The target was a PD-(D/E)XK endonuclease-like domain-containing protein from Bacteria candidate phyla: MKMNSLLQNAIIGMDLKEINSKLPSGKIEVKEGFLKSKPIPPTNDCIIGGRFDIASKLDDGTYSVIDFKITDPTDEKIQKFFAQLHAYKFALENPSYGEPKKVSKMGIVAINPEEITFPGDKVIFKAKPTWFEIEEDMDRFYAFISEVSDLLNGSVPKEDPDNCKWCYYRICTVKSKEIQQDIPF

The starting binder was a 70-residue minibinder: QEFYSEESQFAGFSPEQMEYARRTLSPEQLRELLNLGNIRVAGDKIYIFLDFMDEEEAEEFEEEIEAEEQ

The site on the target comprised a helical face, including Gln79 to Gln84 and Phe144 to Asn153, and strands spanning Phe34 to Lys36 and Cys46 to Arg51. All structures and binding outcomes described here were computed by prediction, not measured. Each mutant was compared with the parent sequence, meaning the best design up to that point. The starting design had no reliable bound pose.

The substitution I48E, in the binder's second strand, was predicted to be deleterious. Neither version docked convincingly, so no contact explained the decline, although glutamate generally suits a strand less well than isoleucine does.

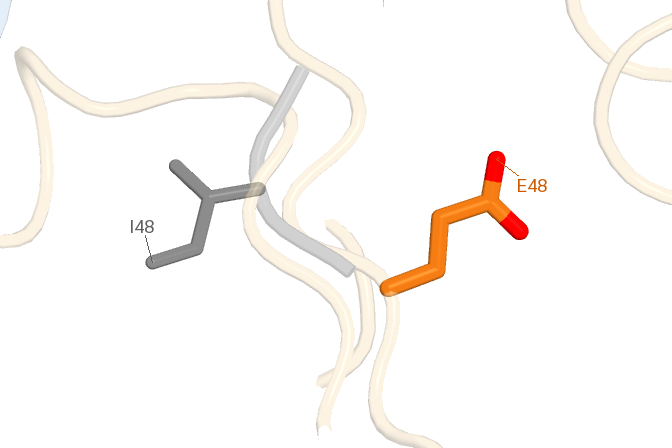
Close-up of I48E with no target residue near enough to draw; in the close-ups, old side chains are gray, new ones orange and target residues blue. Here and below, any dashes link polar atoms that lie close in one sampled model; the text follows the consensus of the predictions, so the two can differ.

The mutant N35I/F61L, altering the binder's second and third helices, ranked level with the parent sequence. Its placement remained uncertain, so it revealed little about either position, and it was set aside.

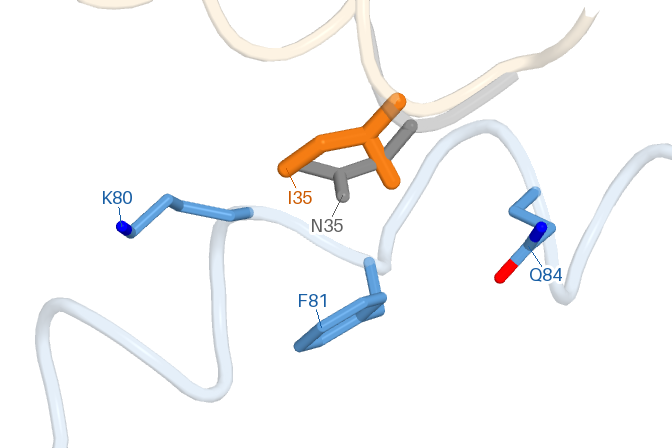
N35I with the target's Lys80, Phe81 and Gln84.

E32Q, in the second helix, was predicted to be advantageous. A credible pose emerged, in which the binder's Gln32 hydrogen-bonded to the backbone of the target's Gln79, Phe82 and Ala83 and lay against Lys80, Phe82, Ala83 and Phe144. Glutamine is about the size of glutamate, but is neutral and can donate hydrogen bonds, which probably let it settle close to the backbone. This mutant became the parent sequence.

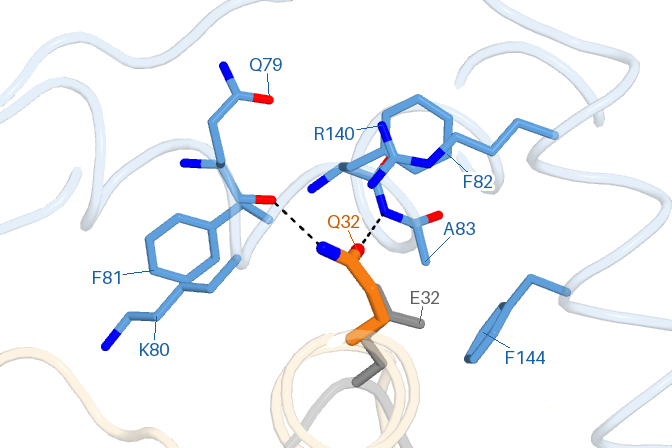
E32Q beside the target's Gln79 to Ala83 and Phe144.

Y20R/A21L, in the first helix, outperformed the parent sequence in silico by a wide margin. The binder's Tyr20 had rested on the target's Leu151 and Trp166, whereas Arg20 hydrogen-bonded to the backbone of Leu151 and Leu152 and lay along Leu151, Gly154 and Val156. Ala21 had reached only the target's Leu151, but the larger Leu21 also met Val148 and Leu152. As the pose shifted, the binder's Leu25 gained contact with the target's Glu147, while its Phe13 and Lys45 lost contacts.

Arginine suits the free carbonyls at the end of a helix, and leucine suits a hydrophobic patch, so either substitution or both may have supplied the gain. Both were carried forward.

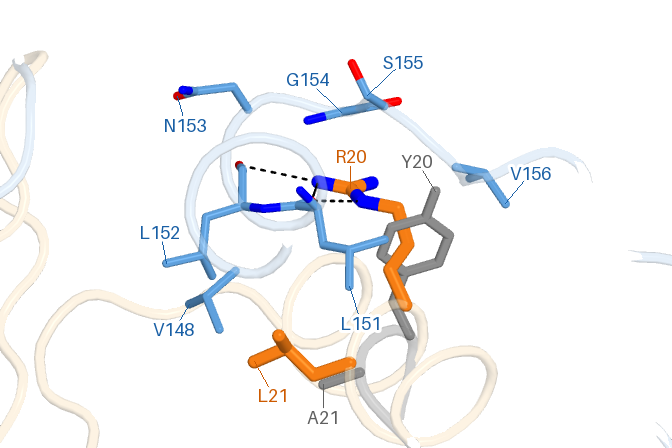
Y20R/A21L with the target's Val148 and Leu151 to Val156.

N35L ranked far lower than this new parent sequence. The binder's Asn35 had touched the target's Phe81 and made a hydrogen bond to Gln84 through its own backbone. With leucine there, the pose was no longer dependable. Leucine has the same backbone, so that bond alone did not explain the loss; a small polar side chain may simply have fitted better.

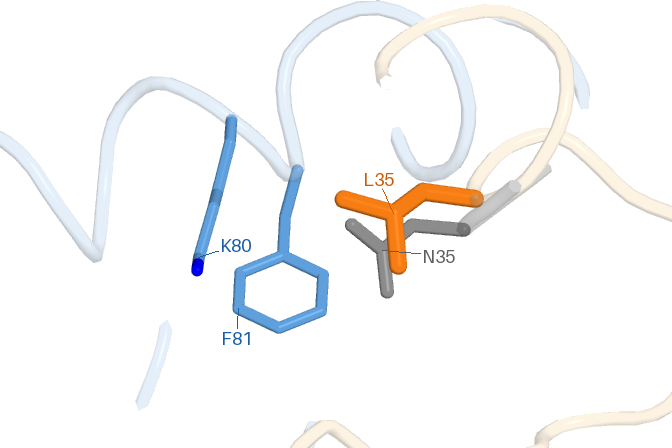
N35L next to the target's Lys80 and Phe81.

F10V was predicted to be severely damaging. Neither residue at this binder loop position touched the target consistently, but the pose moved. The binder's Gln17 stopped packing on the target's Leu152, and Arg20 lost its hydrogen bond to Leu151 and its contact with Gly154, while Lys45 regained a bond to the target's Asn44. Phenylalanine may have supported the binder's own fold and thereby positioned the first helix.

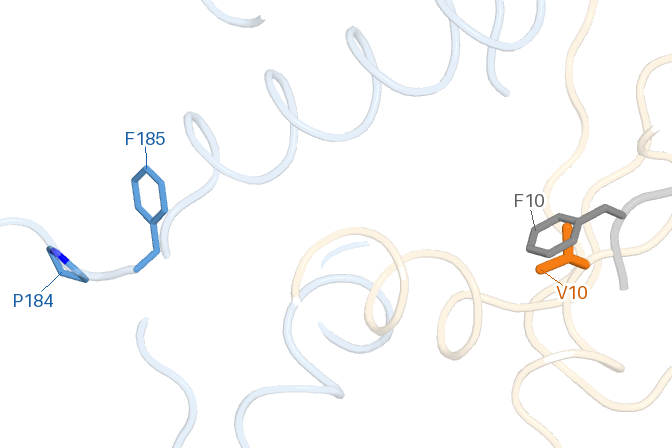
F10V with the target's Pro184 and Phe185.

With R20V, the binder scored far below the parent sequence. Valine, short and unable to hydrogen-bond through its side chain, kept none of arginine's contacts around the target's Leu151 and Leu152. In the shifted pose, the binder's Gln17 also let go of the target's Leu152, and Leu21 left Val148. Arg20 therefore appeared to anchor this stretch of the helix.

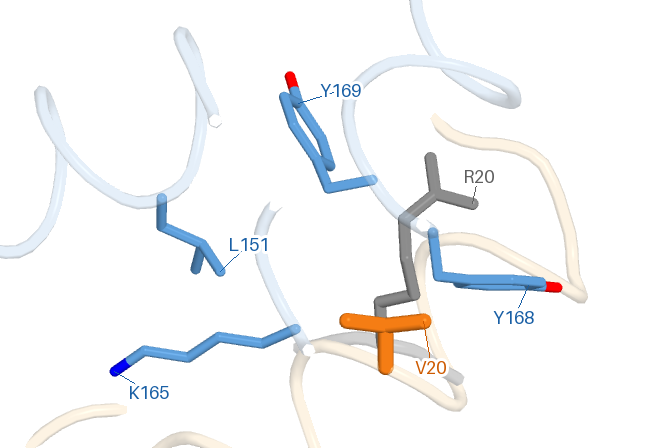
R20V with the target's Leu151, Lys165, Tyr168 and Tyr169.

R22I, also in the first helix, was predicted to be beneficial. The pose adjusted, but neither arginine nor isoleucine made a lasting contact with the target, so the contacts left the gain unexplained. An effect on the binder's own packing or charge was possible. The substitution joined the parent sequence.

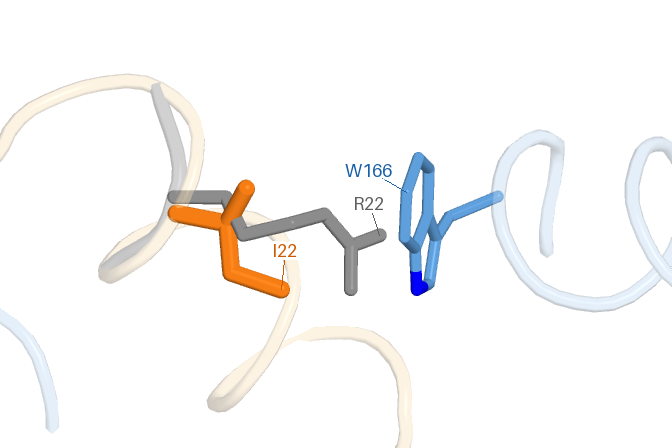
R22I near the target's Trp166.

E28R/N35L underperformed badly in silico. The binder's Glu28 had only grazed the target's Arg140, and Arg28 now placed a positive charge near it. Leu35 kept asparagine's contacts with the target's Lys80, Phe81 and Gln84. The pose changed, however, bringing the binder's Arg31 near the like-charged Lys80 and costing Gln32 its hold on the target's Lys80 and Phe82. Repulsion was a plausible contributor, but N35L had already been damaging alone, so E28R could not be assigned the blame.

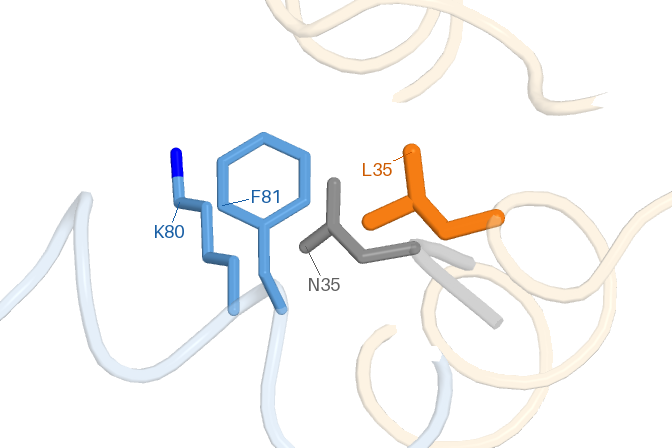
The N35L substitution of E28R/N35L, with the target's Lys80 and Phe81.

T24H/F61M was predicted to be neutral and was not kept. In the first helix, His24 touched the target's Leu151 as Thr24 had. In the third, Phe61 had covered the target's Phe34, Lys36, Ile47 and Gly49, whereas Met61 retained only Phe34 in a shifted pose. The broad ring's extra coverage seemed dispensable, at least alongside His24.

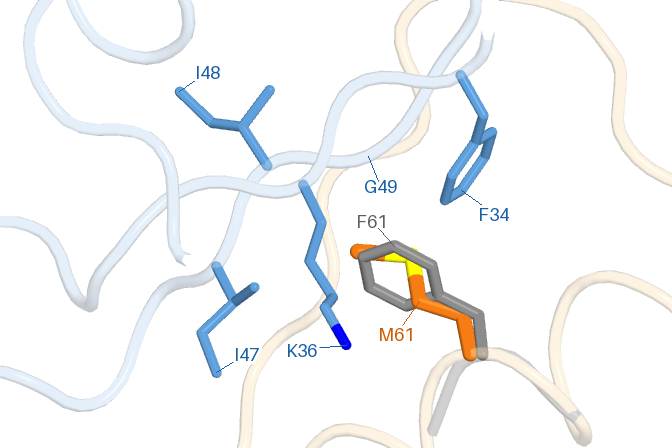
The F61M substitution of T24H/F61M, with the target's Phe34, Lys36 and Ile47 to Gly49.

T24H on its own ranked about the same as the parent sequence. With the binder repositioned, histidine reached beyond the target's Leu151 to Val156 and Arg170, and its backbone hydrogen-bonded to Arg170. The binder's Ile46 also met the target's Asp45. These additional contacts brought no predicted advantage, and Thr24 stayed.

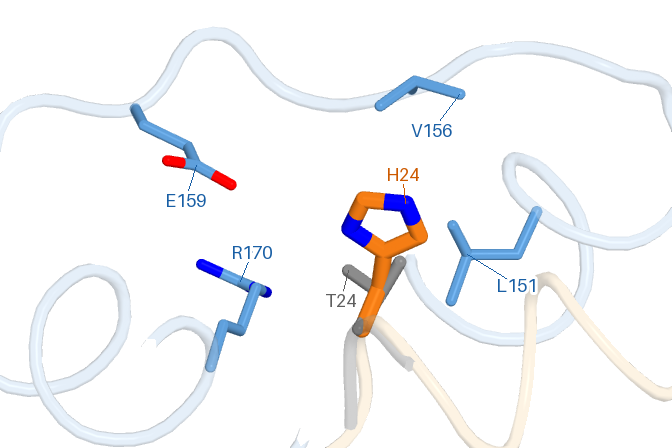
T24H with the target's Leu151, Val156, Glu159 and Arg170.

F3Y was predicted to be tolerated, without improving on the parent sequence. It added a hydroxyl in a loop near the binder's N-terminus, where neither ring engaged the target steadily. A change of pose brought the binder's Thr24 against the target's Pro157, to no evident benefit.

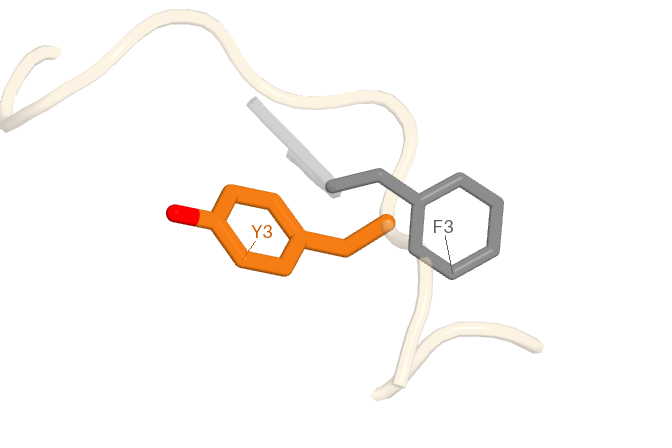
F3Y, with no target residue within drawing range.

L50D was predicted to be strongly deleterious. The binder's Leu50, in the loop after the second strand, had nestled against the target's Ile48, Ala87 and Tyr88. Aspartate kept the backbone hydrogen bond to the target's Gly49 but packed only on Gly50. The pose shifted, forming a few contacts elsewhere and separating the binder's Phe49 from the target's Gly49. Replacing a hydrophobic side chain with a short charged one probably left a greasy recess unfilled, which backbone pairing could not offset.

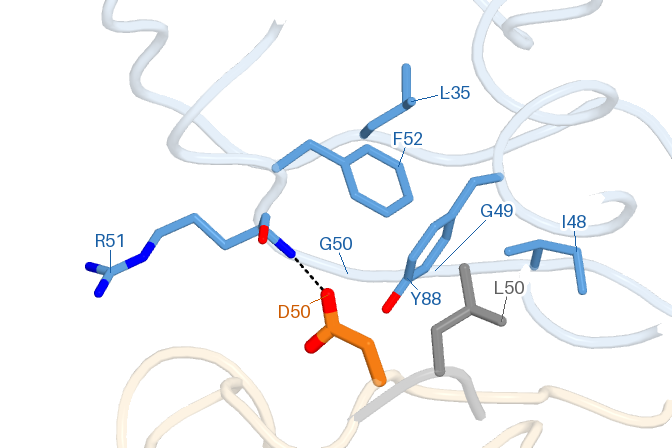
L50D with the target's Leu35, Ile48 to Phe52 and Tyr88.

The mutant L36K ranked much lower than the parent sequence. Leu36, in the binder's second helix, had sat on the target's Ala83, but lysine found no stable partner. The disturbance spread to the first helix: Gln17 and Arg20 moved toward the target's Asn153, losing their respective hydrogen bonds to Leu152 and Leu151, and Leu21 lost Val148. The leucine's modest nonpolar contact may have helped seat both helices.

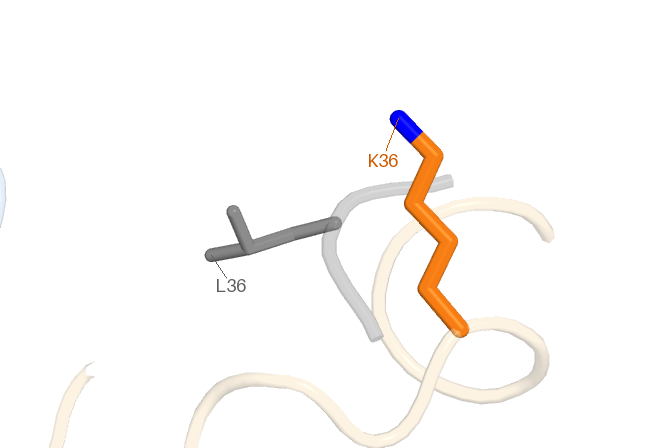
L36K, with no target residue close enough to show.

E2S/T24H scored neither above nor below the parent sequence to any real extent. Binder position 2 had no regular contact with the target as either glutamate or serine. His24, in an altered pose, touched the target's Leu151, Val156 and Pro157, and its longer reach again came without a gain. Neither substitution was retained.

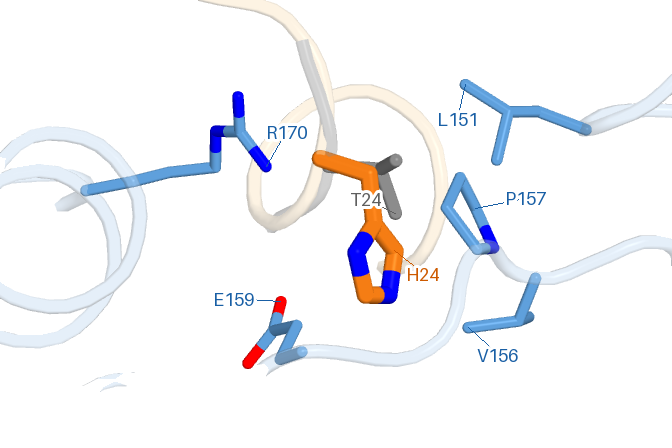
The T24H substitution of E2S/T24H, with the target's Leu151, Val156, Pro157, Glu159 and Arg170.

S8M was predicted to be neutral, leaving the parent sequence unchanged. Neither serine nor the larger, nonpolar methionine held onto the target from this loop. As the pose moved, the binder's Asn35 traded packing on the target's Lys80 for a hydrogen bond to that residue's backbone.

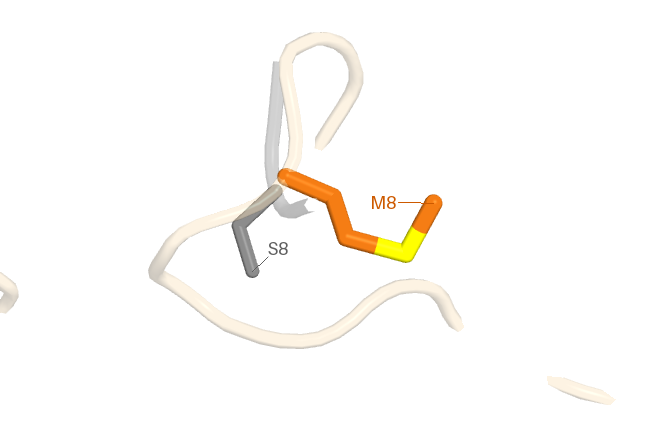
S8M, with no target residue near enough to appear.

F13L/E55Q underperformed the parent sequence in silico. The binder's loop residue Leu13 touched the target's Leu152 just as Phe13 had, and position 55 in the third helix lacked a steady contact before and after. The pose shifted, and the binder's Asn35 made the same trade at the target's Lys80 as in the neutral S8M mutant. The contacts thus offered no clear explanation, and neither substitution could be singled out.

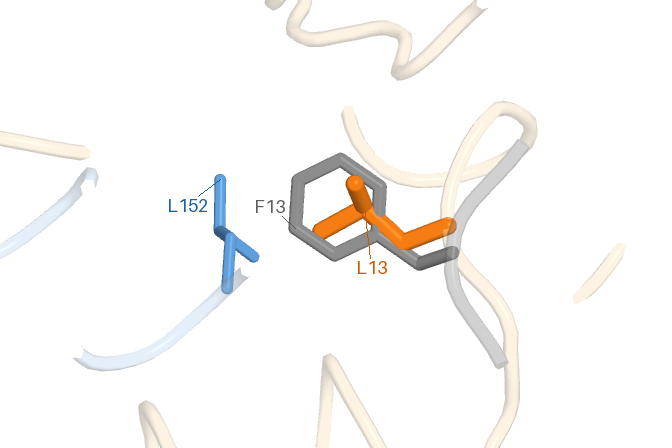
The F13L substitution of F13L/E55Q, with the target's Leu152.

The best design overall carried Y20R/A21L/R22I/E32Q, ranked far higher than the start and had a confidently predicted interface: QEFYSEESQFAGFSPEQMERLIRTLSPEQLRQLLNLGNIRVAGDKIYIFLDFMDEEEAEEFEEEIEAEEQ

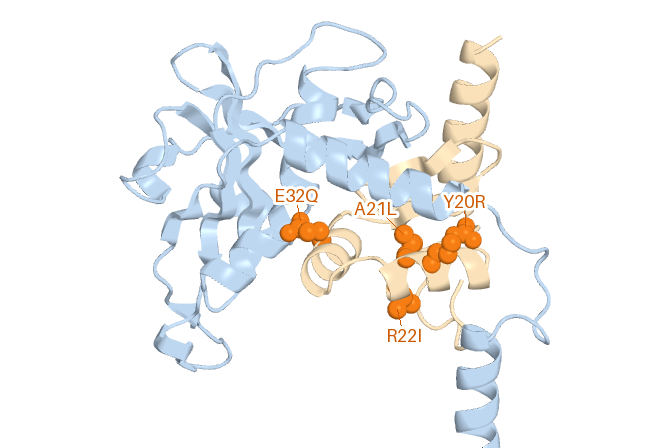
The whole final complex, with the target pale blue, the binder pale orange and side chains that differ from the start as orange spheres.

On the target's helical face, the predictions favored polar side chains that reached backbone groups, with nonpolar packing beside them. The binder's Gln32 bonded to the target's backbone from Gln79 to Ala83, and Arg20 to that of Leu151 and Leu152, assisted by Gln17. Among the binder's leucines, Leu21 covered the target's Val148, Leu151 and Leu152, Leu33 met Phe144 and Val148, and Leu36 rested on Ala83. Asparagine was preferred to leucine at binder position 35.

At the target's strands, the models favored backbone pairing, from the binder's Ile46, Ile48 and Leu50 to the target's Asp45, Ile47 and Gly49, with a hydrophobic side chain at binder position 50 against Ala87 and Tyr88. The binder's Phe61 lay on the target's Phe34 and Ile47, though methionine was tolerated alongside T24H. Salt bridges joined the binder's Glu57 to the target's Arg51, and its Glu64 and Glu68 to Lys36, but their worth went untested.

The predictions disfavored glutamate at binder positions 32 and 48, lysine at 36, aspartate at 50 and valine at 20, and hinted against added positive charge near the target's Arg140. Extra contacts from binder position 24 earned nothing. Away from the interface, they favored keeping Phe10 and placing isoleucine at 22, so even residues without a steady target contact mattered to predicted binding.